# Shaping a nanobody against a Carnobacterium DUF1033 protein

The target is a DUF1033 domain-containing protein from Carnobacterium, possibly a single domain of it.

Target sequence: MFQVIELQGEYEPWWFFDDWKEQISQIKTFEIFDEALIDYQKKFELLYNEFPSYQTKKQYLAAFWDDEQNEYCPECEDDIQLFHSVMLLKEYNVIE

The binder is a 112-residue nanobody with this starting sequence: EVQLVESGGGLVQAGGSLRLSCVASGITISNTDMAWYRQPPGNERDWVATIGTRFPFYADSVKGRFTVSRDNAKNTLYLQMNSLEPEDTATYYCWDLDNNIWGQGTLVTVSS

Backbone model:
Amino acid sequence: MFQVIELQGEYEPWWFFDDWKEQISQIKTFEIFDEALIDYQKKFELLYNEFPSYQTKKQYLAAFWDDEQNEYCPECEDDIQLFHSVMLLKEYNVIE
Amino acid sequence: EVQLVESGGGLVQAGGSLRLSCVASGITISNTDMAWYRQPPGNERDWVATIGTRFPFYADSVKGRFTVSRDNAKNTLYLQMNSLEPEDTATYYCWDLDNNIWGQGTLVTVSS
């Protein structure tokens, strides 16, 4: 099973901190890799068109942001960078 | 009738380059997602590259060596293959993802 995962939160998706699943906004699951790949690529292109900055890691991990779009963090008492991310995983693991 | 026809395959030494073409007829490819796949001898088809309306994607094994592009005036999809390796030996197919149409394939053989 393959997952295309959309996330929004305080850090890029490739860190996988213990609470990383709290950033998930949507998961879509596929049995066939090529269907998941197409879904990932369409979501990637939507974010690519919306945000001026992005970074990728490995084959299928991407984070997007705008330096001018921050979110206030009450616990930090400061603004933090908000990331909009998409990943393609296999059995919830990074595809190497 | 809708057709995709690949060409440009052949025999090349390792380190060499080839340019594949995929000419579309019966459809316009300017606003469709298009892809290149390859089938190594005795194996399943593997994804190589996708070109959406704006962004190209590459399999990790070809990133930095292959470039996918589109010439809308000629209704043609291209795959520029550089620094070819024996592992790149395969029949290469173009695919119109949106209409689910495959070409017939063109054979690339890379000798060591």
């Amino acid at each position: 099973m393959f997952q295309v995962i959309e996330l929004q939160g305080e850090y890029e998706p490739w860190w996988f901190f213990d609470d990383w699943k709290e950033q998930i906004s949507q998961i879509k699951t596929f049995e066939i890799f090529d269907e998941a790949l197409i879904d990932y690529q369409k979501k990637f292109e939507l974010l690519y068109n919306e945000f001026p900055s992005y970074q990728t890691k490995k084959q299928y991990l991407a984070a997007f942001w705008d330096d001018e779009q921050n979110e206030y963090c009450p616990e930090c008492e400061d603004d933090i960078q908000l990331f909009h991310s998409v990943m393609l995983l296999k059995e919830y693991n990074v595809i190497e | 009738e809708v057709q995709l026809v690949e060409s440009g395959g052949g025999l090349v030494q390792a380190g060499g380059s080839l340019r594949l073409s995929c000419v579309a007829s019966g459809i316009t490819i300017s606003n469709t997602d298009m892809a290149w796949y390859r089938q190594p001898p005795g194996n399943e088809r593997d994804w190589v590259a996708t070109i959406g309306t704006r962004f190209p994607f590459y399999a990790d094994s070809v990133k930095g060596r292959f470039t996918v592009s589109r010439d809308n005036a000629k209704n043609t999809l291209y795959l520029q293959m550089n620094s070819l390796e024996p592992e790149d030996t395969a029949t290469y197919y173009c695919w119109d993802l949106d209409n689910n149409i495959w070409g017939q394939g063109t054979l690339v053989t890379v000798s060591s």

The target site is mostly helical, comprising Phe33, Asp34, Leu37, Ile38, Tyr40, Gln41, Lys42, Phe44, Glu45, Tyr48 and Asn49, with Tyr54 and Tyr60 on strands and Gln59 in a loop. Numbering runs sequentially along each chain and follows no antibody scheme.

Nothing here is measured; all structures and binding effects are computational predictions. Each design modifies the best one so far, called the working design. Initially this is the starting nanobody, which has no reliable placement on the target.

1. Problem: Should the Gly52Tyr and Phe57Gly variant bind worse than the starting nanobody? Solution: Yes, it is predicted to bind worse. Both changes lie in the binder's CDR2 loop, one adding an aromatic ring and the other removing one. Neither design docks convincingly, so contacts cannot explain the difference.

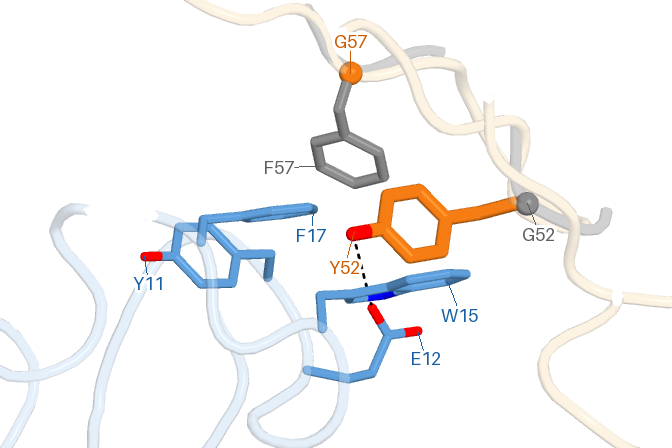
Gly52Tyr and Phe57Gly near target Tyr11, Glu12, Trp15 and Phe17, with the old binder laid onto the new pose (old side chains gray, new orange, target blue). The close-ups each come from a single predicted structure, whose polar contacts are dashed; the text goes by what most predictions agree on, which may be fewer bonds.

2. Problem: Does Gly52Val bring about stronger binding? Solution: Yes, predicted binding is far stronger, and this becomes the working design. The nanobody now takes a definite position, with Val52 against target Gln41 and Glu45. A small branched side chain plausibly adds packing and steadies a loop that glycine leaves flexible.

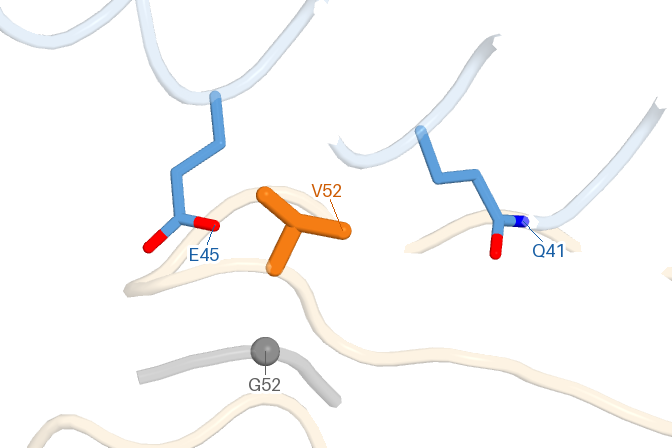
Gly52Val beside target Gln41 and Glu45.

3. Problem: Do Phe55Lys and Asp98Ile raise binding? Solution: They don't; they lower predicted binding sharply. Binder Phe55 in CDR2 had rested against target Phe44, Tyr48, Tyr54 and Thr56, while Asp98 in CDR3 formed a salt bridge with target Lys42. No reliable placement remains. Either the charge brought to an aromatic patch or the lost bridge could be responsible.

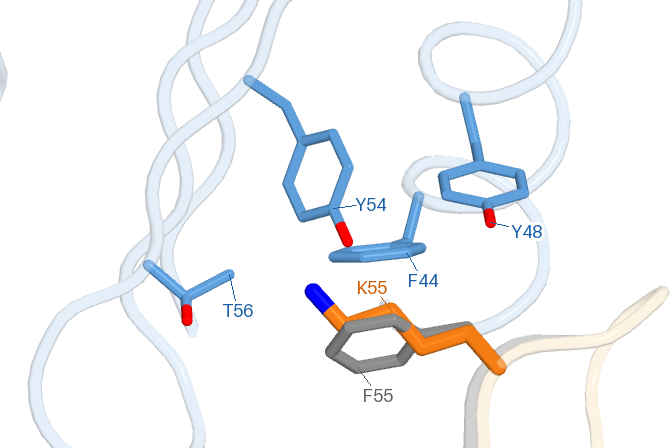
Phe55Lys laid onto the earlier pose, with target Phe44, Tyr48, Tyr54 and Thr56.

4. Problem: Does Phe55Val push affinity up or down? Solution: Far down, in the prediction. The binder loses the ring that touched target Phe44, Tyr48, Tyr54 and Thr56, and its placement becomes uncertain. This working design seems to depend on that broad hydrophobic contact.

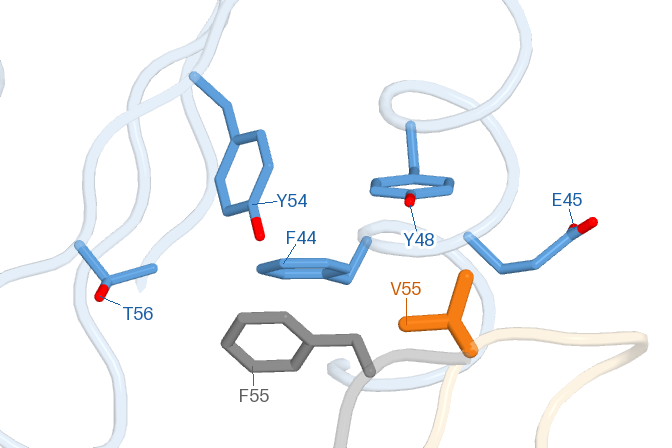
Phe55Val among target Phe44, Glu45, Tyr48, Tyr54 and Thr56.

5. Problem: What do Arg54Ser and Leu97Ile do to binding? Solution: They enhance predicted binding, and both are kept. In CDR2, Arg54 only grazed target Tyr48, whereas the short serine hydrogen-bonds to it. In CDR3, Leu97 brushed target Ile38 and Gln41, and isoleucine brushes Ile38 and Lys42. The hydrogen bond may help, but the two effects cannot be separated.

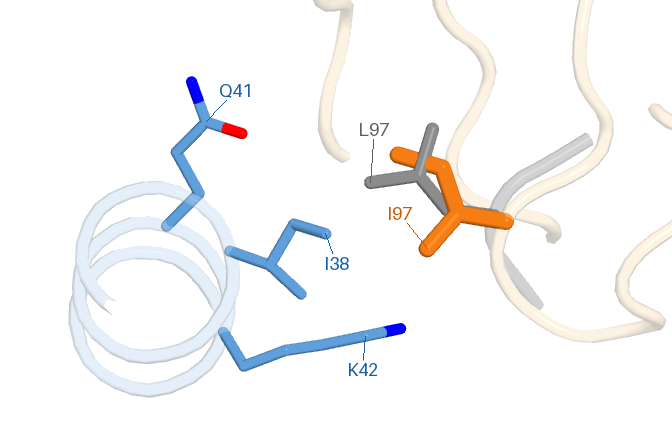
Leu97Ile beside target Ile38, Gln41 and Lys42.

6. Problem: If Phe57Arg and Tyr58Gln were the only differences, would binding remain the same? Solution: No, it is expected to decrease greatly. Binder Phe57 had lain against target Tyr40, Gln41 and Phe44, and Tyr58 made a backbone hydrogen bond to target Gln59. The variant has no dependable placement. Polar replacements probably suit this largely aromatic surface poorly, though neither is tested alone.

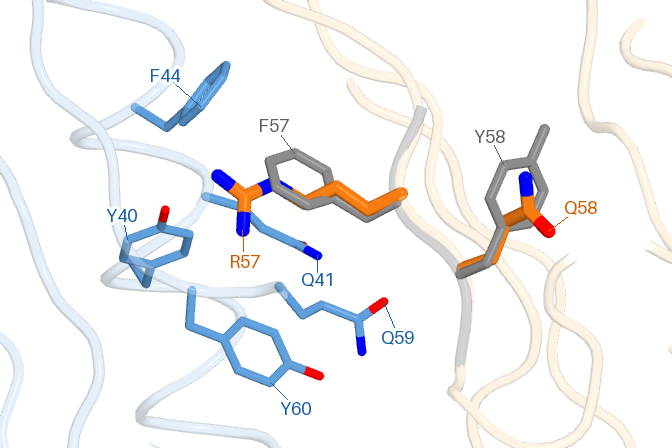
Phe57Arg and Tyr58Gln laid onto the earlier pose, with target Tyr40, Gln41, Phe44, Gln59 and Tyr60.

7. Problem: Should the Thr50His variant bind worse than the working design? Solution: Yes, it is predicted to bind far worse. Thr50 in CDR2 both pressed against target Gln41 and hydrogen-bonded to it. With histidine, the binder no longer docks reliably, perhaps because the ring cannot fit where the small hydroxyl side chain did.

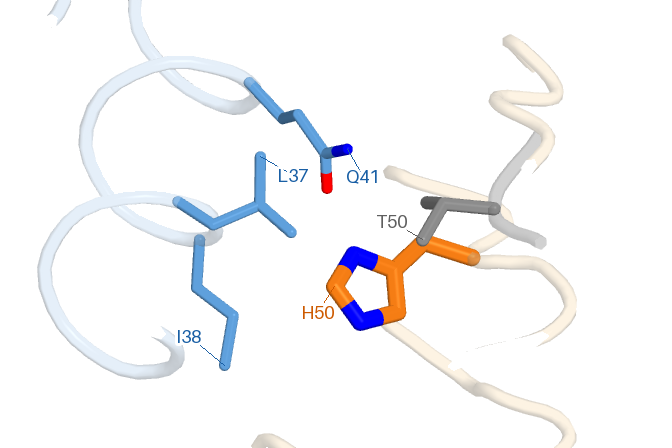
Thr50His near target Leu37, Ile38 and Gln41.

8. Problem: Does Val52Phe bring about stronger binding? Solution: No, computed binding weakens greatly. Valine touched target Glu45, and the ring also reaches Gln41 and Lys42. Binder Thr53 and Ser54 gain backbone hydrogen bonds to Glu45, but Thr53 loses target Tyr48 and Asn49, and binder Asp33 loses its salt bridge to Lys42. The added bulk appears to displace its neighbors.

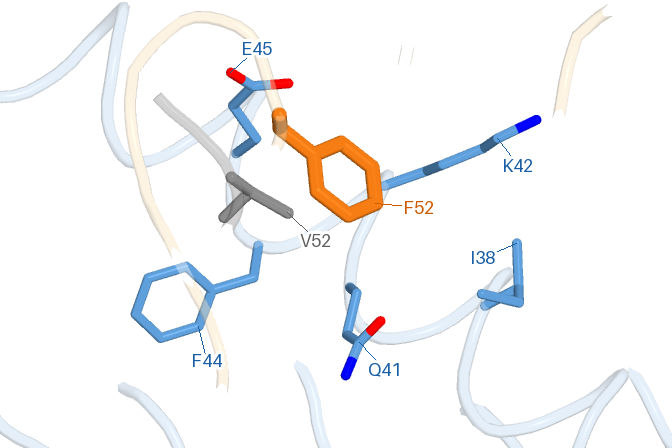
Val52Phe among target Ile38, Gln41, Lys42, Phe44 and Glu45.

9. Problem: Does Ile97Glu raise binding? Solution: It doesn't; it lowers predicted binding. Where isoleucine skimmed target Ile38 and Lys42, glutamate lies against the first and forms a salt bridge with the second. Binder Thr53 loses its hydrogen bond to target Asn49. Stripping water from a charge beside hydrophobic Ile38 may cost more than the bridge returns.

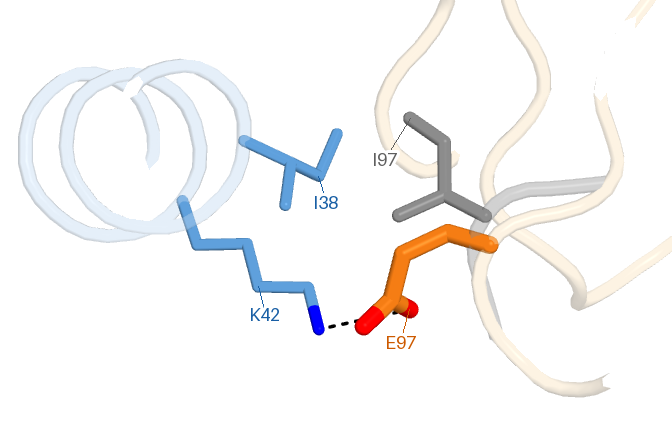
Ile97Glu with target Ile38 and Lys42, the old binder laid onto the new pose.

10. Problem: Does Val52Gln push affinity up or down? Solution: Predicted affinity goes steeply down. Glutamine keeps the contact with target Glu45, touches Gln41 and hydrogen-bonds to its backbone. Despite further gains elsewhere, binder Thr53 loses target Tyr48 and Asn49, and Ser54 loses its bond to Tyr48. Again, a larger residue seems to shift CDR2.

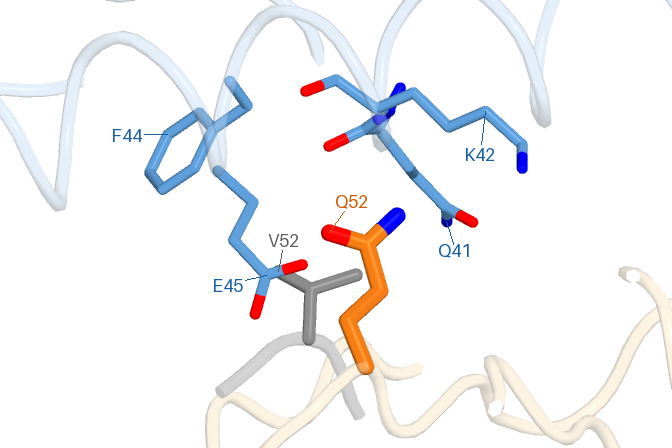
Val52Gln beside target Gln41, Lys42, Phe44 and Glu45.

11. Problem: What does Ile97Trp do to binding? Solution: It severely impairs predicted binding. Tryptophan turns light contacts with target Ile38 and Lys42 into full packing, but binder Thr53 parts from target Tyr48 and Asn49. The large ring may tilt the nanobody, gaining local contact at the expense of CDR2.

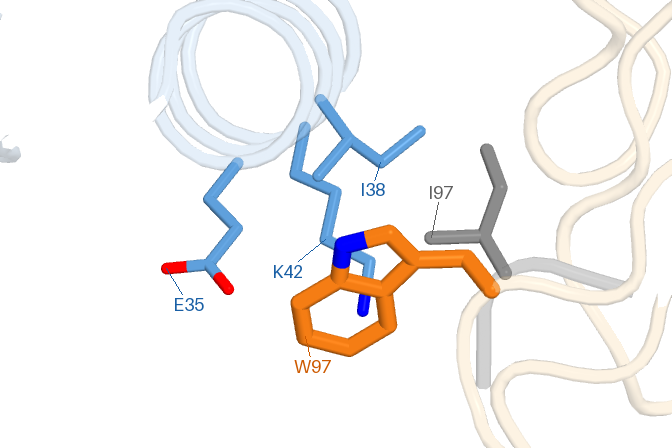
Ile97Trp with target Glu35, Ile38 and Lys42, the old binder laid onto the new pose.

12. Problem: With Asp33Ile and Thr53Arg as the only differences, would binding remain the same? Solution: No, it is predicted to increase, and both changes are kept. Asp33 in CDR1 paired with target Lys42 but sat near the like charge of Glu45; isoleucine nestles against both. Binder Arg53 keeps threonine's contact with target Tyr48 but not its bond to Asn49, and binder Asp98 loses its bridge to Lys42. Relief of repulsion may contribute, though neither change is isolated.

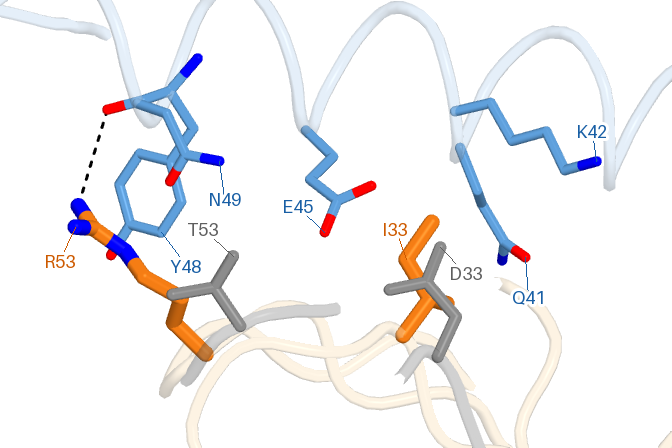
Thr53Arg and Asp33Ile with target Gln41, Lys42, Glu45, Tyr48 and Asn49.

13. Problem: Should the Phe57Asp and Asp98Asn variant bind worse? Solution: Yes, far worse by prediction. Binder Phe57 had covered target Tyr40, Gln41, Phe44 and Gln59, while Asp98 sat near negatively charged target Glu45. Asparagine should ease that repulsion, yet reliable docking is lost. The missing ring is a plausible cause, but the paired changes leave this open.

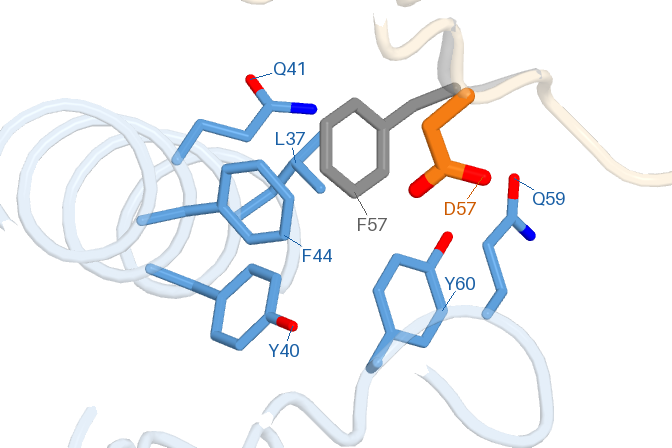
Phe57Asp laid onto the earlier pose, with target Leu37, Tyr40, Gln41, Phe44, Gln59 and Tyr60.

14. Problem: Do Asn31Val and Tyr58Met bring about stronger binding? Solution: No; predicted binding roughly matches the working design, which stays. Position 31 in CDR1 only grazes target Glu45 either way. Binder position 58 bonds to target Gln59 through the backbone, which probably explains its tolerance. A new salt bridge from binder Arg53 to Glu45 brings no evident net gain.

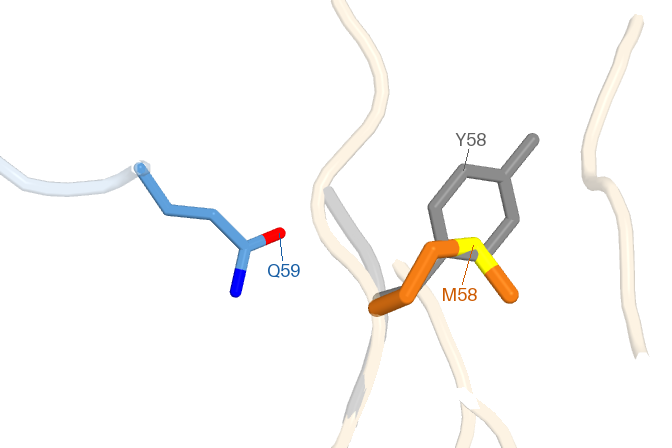
Tyr58Met beside target Gln59.

15. Problem: Does Ser54Glu raise binding? Solution: It doesn't; computed binding is about flat, and serine stays. The hydrogen bond to target Tyr48 gives way to a glancing contact, while binder Val52 picks up target Gln41. That bond therefore seems dispensable here.

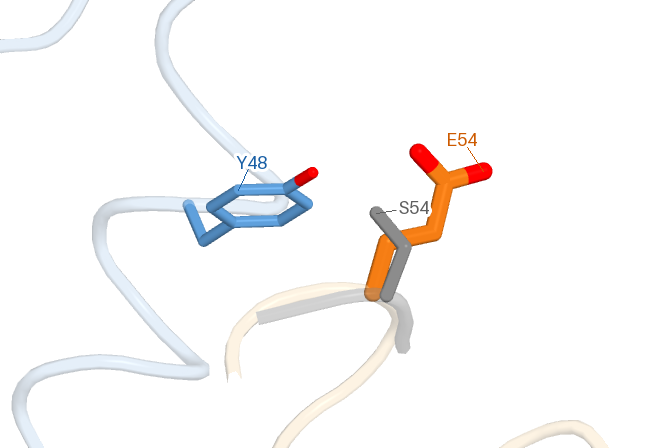
Ser54Glu beside target Tyr48.

16. Problem: Does Phe55Ile push affinity up or down? Solution: Neither direction, the prediction suggests, so it is not kept. Isoleucine retains target Phe44, Tyr48 and Tyr54 but misses Thr56. Framework Tyr37 gains packing and a hydrogen bond with target Asp34, and binder Val52 trades target Phe44 for Gln41. Gains and losses may cancel.

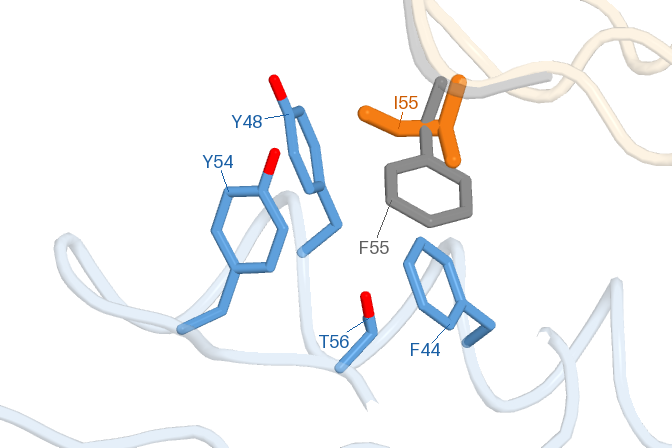
Phe55Ile among target Phe44, Tyr48, Tyr54 and Thr56.

17. Problem: What do Val52Leu and Asn100Gly do to binding? Solution: They greatly impair predicted binding. Leucine meets target Gln41 and Glu45, where valine met Phe44 and Glu45. Some contacts form elsewhere, but binder Ile33, Trp47 and Arg53 lose their packing against target Glu45, Phe33 and Tyr48, respectively. This resembles earlier crowding at position 52. Position 100 in CDR3 has no lasting target contact either way, although glycine could loosen that loop.

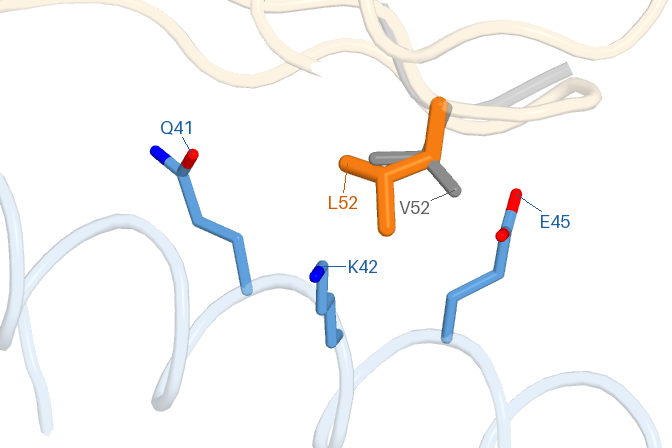
Val52Leu with target Gln41, Lys42 and Glu45, the old binder laid onto the new pose.

18. Problem: If Phe55Val were the only difference from the present working design, would binding remain the same? Solution: No, it is predicted to increase, and the change is kept. Valine holds target Phe44, Tyr48 and Tyr54 while giving up Thr56. Binder Tyr37 gains packing and a hydrogen bond with target Asp34, and Val52 reaches target Gln41. Isoleucine gave much the same contacts, so they do not explain valine's advantage. The reversal from design 4 suggests that the intervening changes at binder positions 33, 53, 54 and 97 make the ring unnecessary.

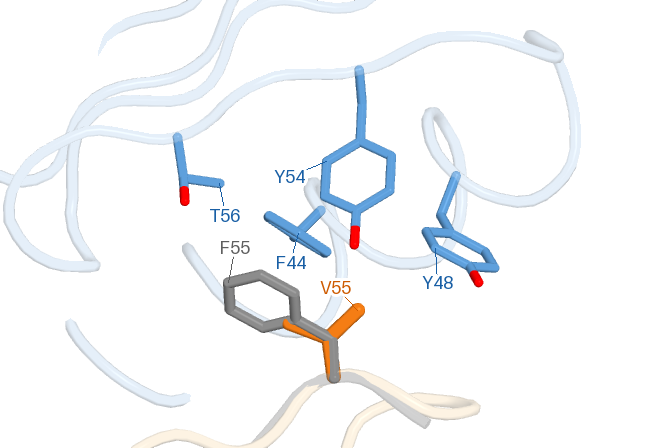
Phe55Val among target Phe44, Tyr48, Tyr54 and Thr56.

19. Problem: Should the Arg53Lys and Asn99Arg variant bind worse? Solution: No, predicted binding is about the same, and neither change is kept. Lysine preserves the positive charge and the contact with target Tyr48, adding a hydrogen bond to Asn49 without apparent benefit. Position 99 in CDR3 makes no consistent target contact before or after.

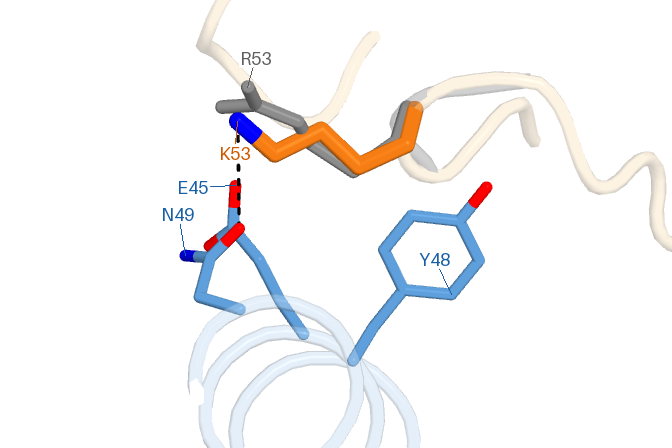
Arg53Lys near target Glu45, Tyr48 and Asn49.

The best overall is design 18, carrying Asp33Ile, Gly52Val, Thr53Arg, Arg54Ser, Phe55Val and Leu97Ile. It is predicted to bind far better than the start, with a confidently modelled interface.

Final sequence: EVQLVESGGGLVQAGGSLRLSCVASGITISNTIMAWYRQPPGNERDWVATIVRSVPFYADSVKGRFTVSRDNAKNTLYLQMNSLEPEDTATYYCWDIDNNIWGQGTLVTVSS

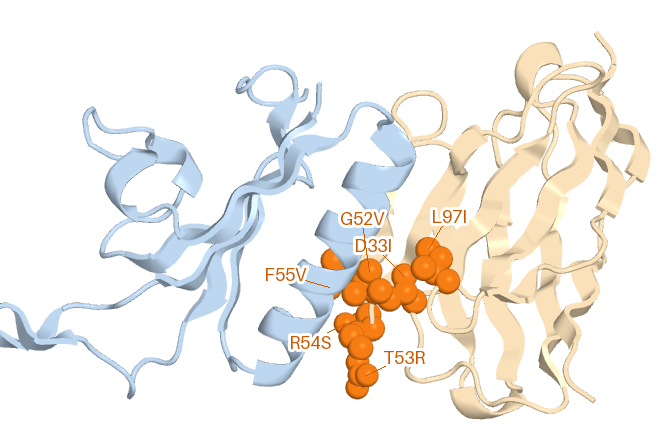
The whole final complex, with the target pale blue, the binder pale orange and side chains that differ from the start as orange spheres.

The predictions favor an interface carried mainly by CDR2. Binder position 50 suits a small hydrogen-bonding threonine against target Gln41, and position 52 a compact valine against Gln41 and Glu45. Position 53 does best when it stays against target Tyr48, as arginine and lysine both can. Position 55 suits a hydrophobic side chain for target Phe44, Tyr48 and Tyr54, its best size depending on the rest of the binder. Binder Phe57, over target Tyr40 and Phe44, appears worth preserving, although it is never changed alone. Binder positions 54 and 58 are more tolerant.

Around this core, the favored design places CDR1 Ile33 against target Lys42 and Glu45, framework Tyr37 against target Asp34, and framework Trp47 against target Phe33 and Leu37. CDR3 Trp95 and Ile97 cover target Ile38.

The predictions argue against histidine at binder position 50, residues larger than valine at 52, and glutamate or tryptophan at 97. Charges at 55 and 57 are also suspect. An added local contact is a poor guide by itself: every design that gains one while losing the packing between binder position 53 and target Tyr48 is predicted to bind far worse.